Editing an antibody Fv against a Bosea phage tail fiber protein

The surface covered by the antibody was mostly loop, with one short helical stretch, and mixed acidic side chains with serines, threonines and exposed hydrophobic residues. It belonged to a phage tail fiber protein from Bosea sp. Root670, of which the sequence below may be a single domain. No binding was measured; every structure and outcome here was computed.

Target: MANLTSYARKKLGDHLVGHAAWTMPSPVYLALFTADPGLSGSFAAEVAGGDYARVNISAALSDADPTSGLIVNSTIITFPTPSASWGVVSHVGLCDAAAAGNLLTRQPLSVARLISSGDPFMLLEGQIQFSFA

Starting Fv: VH: EVQLQESGPSLVKPSQTLSLTCSVTGDSITRFKRSWIRKFPGNKLEYMGYIVSRRGIDYHPSLKSRISITRDTSKNQYYLQLNSVTTEDTATYYCARSYGFYWGQGTSVTVSS VL: DIVLTQSPATLSVTPGDSVSLSCRASQSVYFPLHWYQQKSHESPRLLIKYANQLMSGIPSRFSGSGSGTDFTLSINSVETEDFGMYFCQQDYQLLSTFGGGTKLEIK

Here is the predicted structure of the unmutated complex.
Amino acid sequence: MANLTSYARKKLGDHLVGHAAWTMPSPVYLALFTADPGLSGSFAAEVAGGDYARVNISAALSDADPTSGLIVNSTIITFPTPSASWGVVSHVGLCDAAAAGNLLTRQPLSVARLISSGDPFMLLEGQIQFSFA
Amino acid sequence: EVQLQESGPSLVKPSQTLSLTCSVTGDSITRFKRSWIRKFPGNKLEYMGYIVSRRGIDYHPSLKSRISITRDTSKNQYYLQLNSVTTEDTATYYCARSYGFYWGQGTSVTVSS
Amino acid sequence: DIVLTQSPATLSVTPGDSVSLSCRASQSVYFPLHWYQQKSHESPRLLIKYANQLMSGIPSRFSGSGSGTDFTLSINSVETEDFGMYFCQQDYQLLSTFGGGTKLEIK
């Protein structure tokens, strides 16, 4: 389950009640973290180095289900091959930019993974889900 | 159980538009990659394109100028439209879902005068 | 686009022979490389997913190997039911591609 950051909560809330429009993020990226970025959406625990880069997942995400609002990654998401250790990745988050920007959501992986140099890291269909209930 | 079924005309005249429907039961087409694939008489396969979402649609480079893949989530159906067909578009057309490797039975389409 | 080159185009064998079919990718596809068998007038039948994972119900004489750019489908002791077309498919990129196929036929 995705958990909205303070940034996203404020933007969505203001938009929903008609006080301030929120321009949709485009494209959106998936970022990897070695600890929970928290409600504040801190990037302090984002993976760095080792050829790490966020992945544009705009084309990989489903539209929201017309009844439940559920969004999933409809395709496999593949990160660049690490050239050095990325550490123990425990969380992922949705970002509005390829670098810097704002963290919109964060969620734990089902199992934290040590990602060593040369290890491919992939998320299979359905492993990232967003719901807003 | 997930099932995909193609439907549409078996004969189309050159220069017309080929329109096919994939009817899906057992899951929701709002999720996972939905594809159209065709097999030519010489047994070559061509991945024609896919739809994942409003933001996730793409097509084989040779077809981009005349192909459209769309969906109607209320009917749980997705569609192939191929404009300006020629006899070279004669093929068996399949719809498929990549996740779980589901394929329809295929529908044979002949393009001739 | 990632081009998949299958070789040989045709492989003529006697039942009982062991064979290997090649699929080479123009760039790395890592593991999302799948092998299908297709007989006339049938939908493709998935044999191997993710380079080396044998599908349930497929005889153990089939196996897959390789990663990156070079992939092999092996059939140990071909049976008469194995004759037909074999295709590889890469599903690493969103826009998937197929190889040109190998026809396995009786000598």

Heavy and light chain residues carry the prefixes H: and L:, target residues carry none, and numbering is sequential along each chain. Each candidate was built on and compared with the parent, the best design up to that point.

In the starting model, H:Arg54 and the framework residue H:Arg71 formed salt bridges with Asp63, and H:Arg31 formed one with Asp65. H:Ser53 hydrogen-bonded to the Leu61 backbone, and H:Tyr99 lay against Glu125. In the light chain, L:Tyr50, L:Tyr92 and L:Leu94 rested on Ile76, Thr78 and Thr75, respectively.

The first candidate combined H:Ser28 to Asp in CDR-H1 with H:Val52 to Thr in CDR-H2, and was predicted to bind far worse. The serine had grazed Asp65, whereas the aspartate grazed Pro66. The valine had lightly touched Ala59 through Ser62, Ser74 and Thr75, but the threonine held no steady contact. An acid near Asp65, or a hydroxyl in place of a methyl near the alanines, could have been costly.

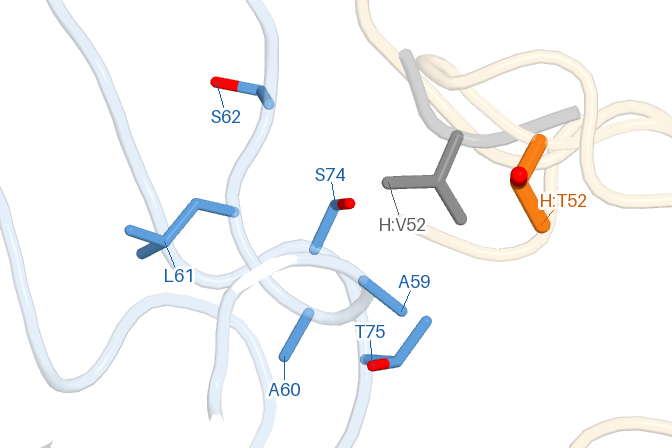
H:Val52 to Thr beside Ala59 through Ser62, Ser74 and Thr75, with the old side chain gray, the new one orange and the target blue. The close-ups each come from a single predicted structure, whose polar contacts are dashed; the discussion ignores those that don't recur across predictions.

H:Lys33 to Thr, in CDR-H1, and H:Gly56 to Ser, in CDR-H2, were together expected to reduce affinity sharply. The lysine had packed against Thr75, and the glycine had just reached Ala59. The candidate could not be placed reliably on the target, so lost reach at 33 and crowding at 56 remained guesses.

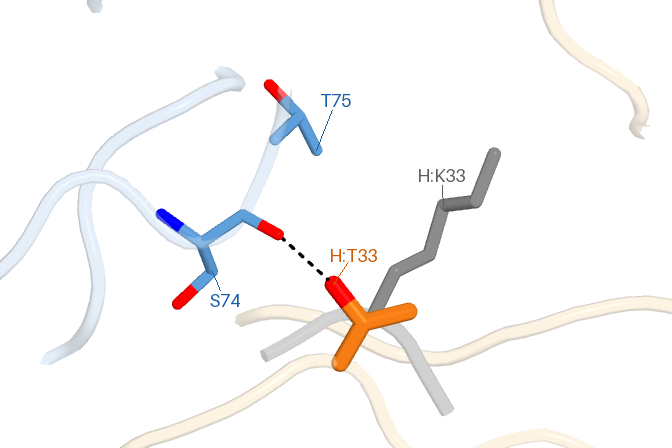
H:Lys33 to Thr, shown with Ser74 and Thr75.

Pairing H:Thr30 to Ser in CDR-H1 with H:Tyr99 to His in CDR-H3 was predicted to impair binding. The serine kept faint contact with Ser62, Asp63 and Asp65 but lost the threonine's touch on Pro66 and Ser74. Histidine lay against Glu125 as tyrosine had, and H:Val52 gained packing on Ser74. Both side chains had shrunk, but these modest shifts did not clearly explain the loss.

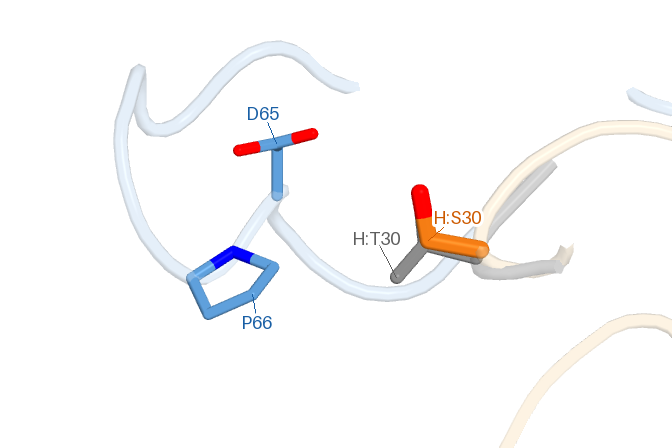
H:Thr30 to Ser, shown with Asp65 and Pro66.

With H:Ser53 to Asp and H:Gly56 to Glu, both in CDR-H2, the Fv was predicted to bind far more weakly. No dependable complex emerged. The serine had packed on Ser62 and bonded to the Leu61 backbone, a role aspartate might fill poorly. New negative charge in the loop that engaged Asp63 may also have been repelled.

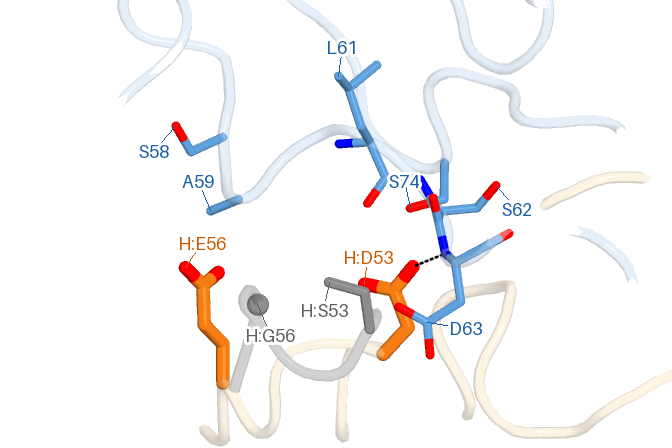
H:Ser53 to Asp and H:Gly56 to Glu, with Ser58, Ala59, Leu61, Ser62, Asp63 and Ser74.

The combination of H:Val52 to Tyr and H:Tyr99 to Lys was predicted to be strongly deleterious. Its binding geometry was uncertain, leaving no new contacts to read. Lysine would seem compatible with Glu125, while a ring may have been too bulky for the valine's place between Ala60 and Thr75, but the effects could not be separated.

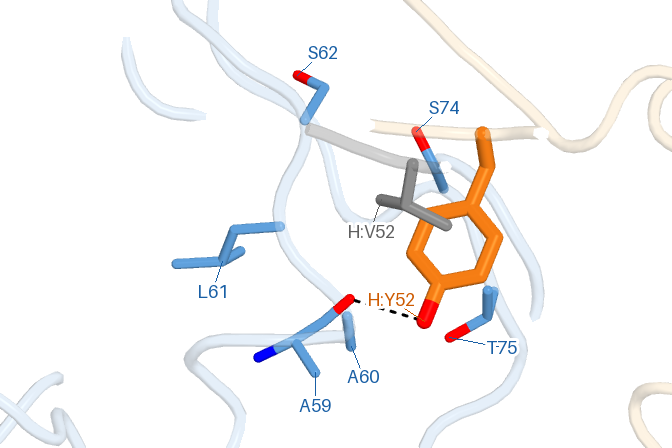
H:Val52 to Tyr, with Ala59 through Ser62, Ser74 and Thr75.

H:Ser28 to Arg, together with L:Tyr92 to His in CDR-L3, was predicted to be roughly neutral. The arginine found no steady partner, although the serine had been close to Asp65, and histidine took over the tyrosine's packing on Thr78. Nearby opposite charge had not been enough to produce a salt bridge. The starting design remained the parent.

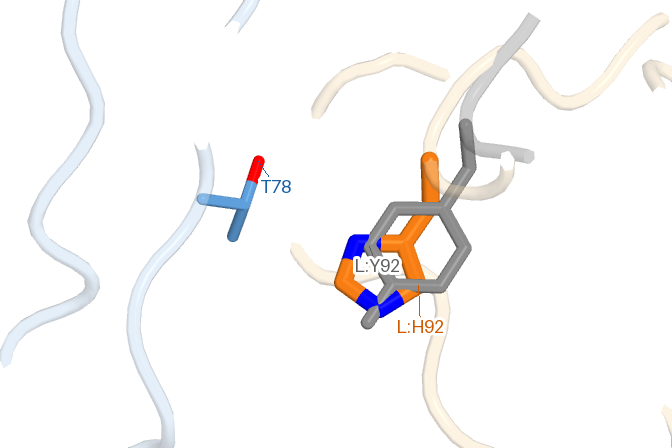
L:Tyr92 to His, shown with Thr78.

Within CDR-H1, H:Arg31 to Tyr plus H:Lys33 to His was predicted to bind worse. The tyrosine traded the Asp65 salt bridge for a hydrogen bond and packed on Asp65, Leu70 and Val72. The histidine stayed on Thr75 and hydrogen-bonded to Glu125 and the Ser74 backbone. Packing on Ser74 passed from H:Phe32 to H:Val52. The added contacts may not have repaid the loss of positive charge facing an acidic surface.

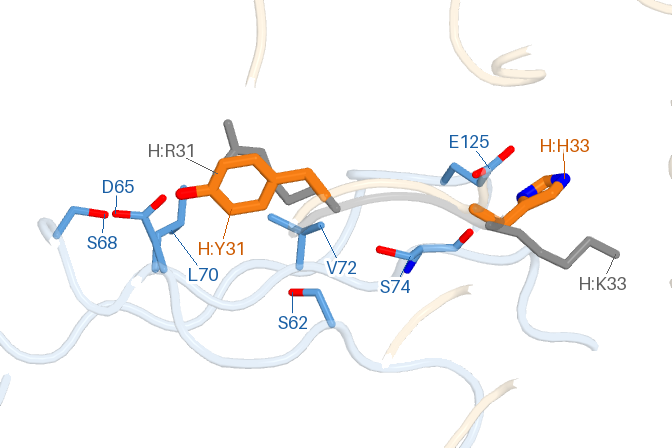
H:Arg31 to Tyr and H:Lys33 to His, with Asp65, Leu70, Val72, Ser74 and Glu125.

L:Pro32 to Leu in CDR-L1 and L:Leu94 to Trp in CDR-L3 were jointly predicted to improve binding. The proline had made no steady contact, whereas leucine reached the hydrophobic Ile76 and Met122. Tryptophan extended the old Thr75 contact to Ala59 and Ala60, and hydrogen-bonded to Thr75 and the Ile76 backbone. Elsewhere, H:Arg31 gained packing on Leu70 and H:Val52 on Ser74, while H:Phe32 lost it on Ser74 and L:Tyr92 on Thr78. Covering more nonpolar surface plausibly drove the gain, and both edits were carried forward.

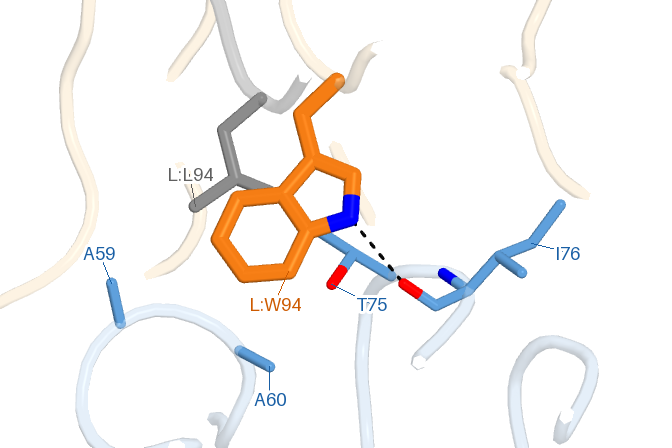
L:Leu94 to Trp, with Ala59, Ala60, Thr75 and Ile76.

On this new parent, H:Val52 to Leu with H:Tyr99 to Arg was expected to enhance affinity. Valine had packed on Ser74, and the longer leucine also reached Ala60 and Thr75. Arginine retained the packing against Glu125 and added backbone-mediated hydrogen bonding to it. H:Lys33 and H:Ser98 also bonded to Glu125, and L:Tyr50 settled on Leu124, though L:Trp94 lost its bond to Thr75. A better nonpolar fit and a richer polar network could each have helped. This candidate became the parent.

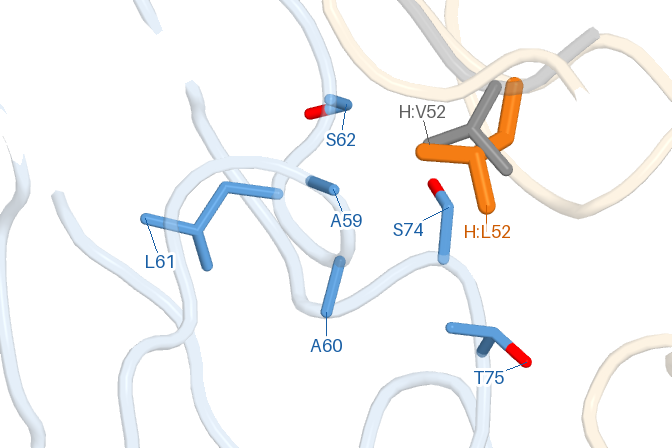
H:Val52 to Leu, with Ala59 through Ser62, Ser74 and Thr75.

A candidate carrying H:Arg54 to Asn and H:Arg55 to Val, in CDR-H2, was predicted to bind much more weakly. Asparagine kept none of the arginine's packing, hydrogen bonding or salt bridging with Asp63. Valine gave up a hydrogen bond to Ser26 and only skimmed Ser58 and Ala59. H:Leu52 also lost Ala60, and H:Ser53 its bond to Leu61, suggesting that the arginines had helped seat the whole loop.

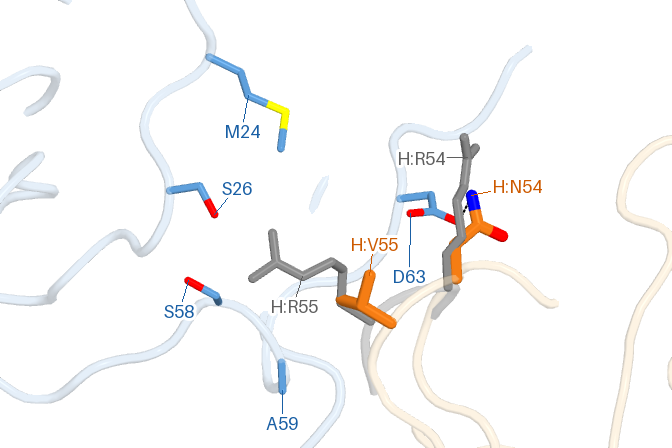
H:Arg54 to Asn and H:Arg55 to Val, with Met24, Ser26, Ser58, Ala59 and Asp63.

When H:Leu52 to Phe accompanied H:Arg54 to Asn, binding was predicted to be severely impaired. The model gave no trustworthy placement. The edits removed an arginine paired with Asp63 and put a rigid ring where leucine had fitted against Ala60, Ser74 and Thr75; either might have sufficed.

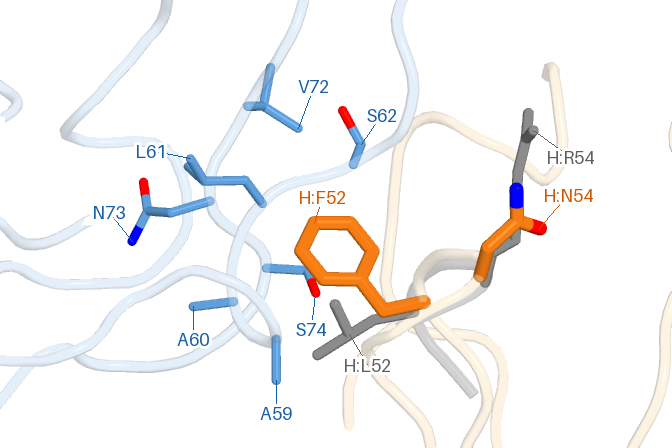
H:Leu52 to Phe and H:Arg54 to Asn, with Ala59 through Ser62 and Val72 through Ser74.

H:Phe32 to Tyr in CDR-H1, alongside H:Gly100 to Asn in CDR-H3, was predicted to be beneficial. Phenylalanine had packed on Val72 and Glu125 and bonded through its backbone to Ser74, yet tyrosine only brushed Ser74 and Glu125. Neither residue at position 100 made steady contact. H:Arg31 lost Leu70, and H:Lys33 lost backbone bonds to Ser74 and Glu125. The contacts did not explain the gain, but both edits passed into the parent.

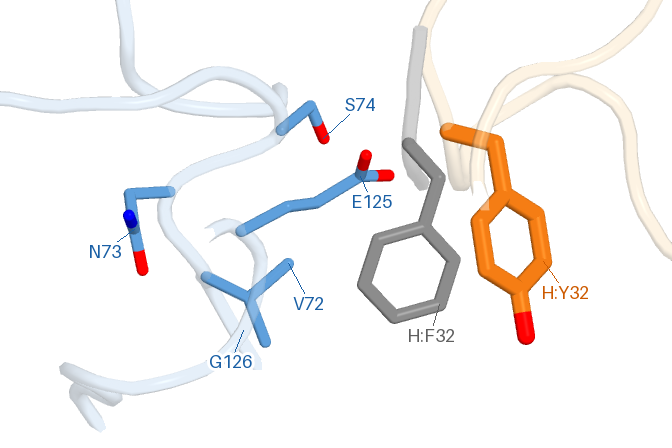
H:Phe32 to Tyr, with Val72, Asn73, Ser74, Glu125 and Gly126.

For H:Arg31 to Lys with L:Leu32 to Lys, a large reduction in affinity was expected. The arginine had lain against Val72 and the leucine against Ile76, and the candidate lacked a reliable binding mode. The heavy-chain edit conserved charge, whereas the light-chain edit brought charge to a hydrophobic patch, making it the likelier but unproven cause.

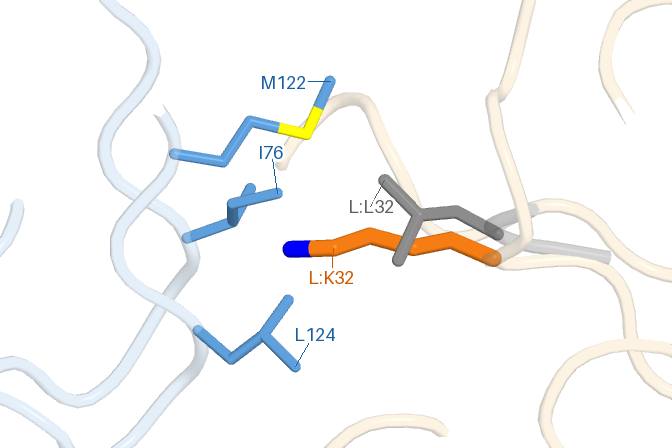
L:Leu32 to Lys, laid onto the parent's pose, with Ile76, Met122 and Leu124.

The reversal H:Tyr32 to Phe, made with L:Tyr50 to Thr in CDR-L2, was predicted to bind worse. Phenylalanine brushed Ser74 and Glu125 just as tyrosine had, while threonine lost a faint contact with Leu124. The missing H:Tyr32 hydroxyl or the missing L:Tyr50 ring could have mattered, but such small contact changes settled little.

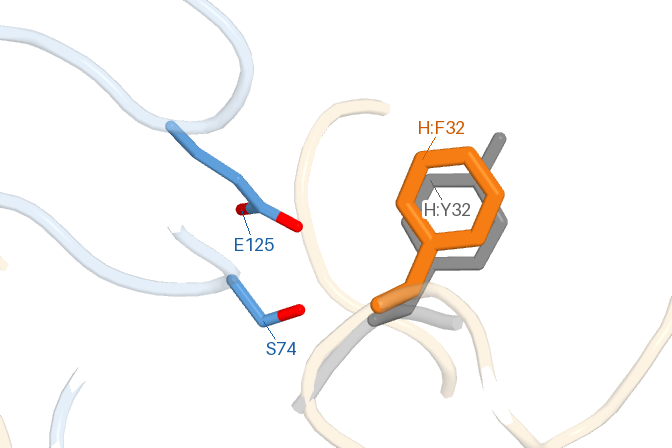
H:Tyr32 to Phe, shown with Ser74 and Glu125.

L:Leu32 to Ala and L:Trp94 to Asn were together predicted to be highly deleterious. No convincing complex was obtained. The short replacements presumably could not reproduce the leucine's packing on Ile76, or the tryptophan's cover of Ala59, Ala60 and Thr75 and its bond to the Ile76 backbone.

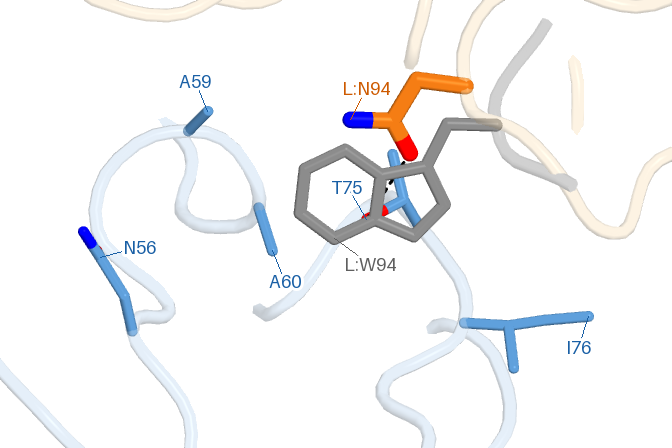
L:Trp94 to Asn, with Asn56, Ala59, Ala60, Thr75 and Ile76.

The best design overall carried H:Tyr32, H:Leu52, H:Arg99, H:Asn100, L:Leu32 and L:Trp94. It was predicted to bind far better than the starting Fv, with a confidently modelled interface.

Final Fv: VH: EVQLQESGPSLVKPSQTLSLTCSVTGDSITRYKRSWIRKFPGNKLEYMGYILSRRGIDYHPSLKSRISITRDTSKNQYYLQLNSVTTEDTATYYCARSRNFYWGQGTSVTVSS VL: DIVLTQSPATLSVTPGDSVSLSCRASQSVYFLLHWYQQKSHESPRLLIKYANQLMSGIPSRFSGSGSGTDFTLSINSVETEDFGMYFCQQDYQWLSTFGGGTKLEIK

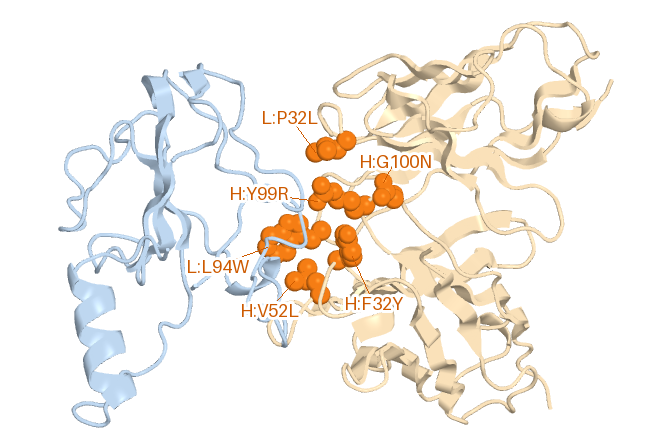
The final complex, with the target pale blue, the binder pale orange and side chains that differ from the start as orange spheres.

The predictions favored a binder that met the target's acids with basic and polar side chains: H:Arg54 and H:Arg71 at Asp63, and H:Ser98 and H:Arg99 at Glu125. They also favored keeping H:Ser53 at the Leu61 backbone, H:Arg55 at Ser26 and H:Arg31 against Val72. The less polar surface suited a medium aliphatic side chain at H:52, a large aromatic hydrogen-bond donor at L:94, and a hydrophobic residue at L:32 against Ile76, flanked by L:Tyr30, L:Phe31 and L:Tyr92 covering Pro120, Met122, Leu124 and Thr78. H:Tyr32 and H:Asn100 were favored together, for unclear reasons.

Since edits always came in pairs, the warnings attach to combinations. The predictions disfavored candidates that added acids to CDR-H2 or removed its arginines, put threonine or a ring at H:52, replaced H:Gly56 or H:Lys33, or placed small or charged residues on the light chain's hydrophobic contact surface.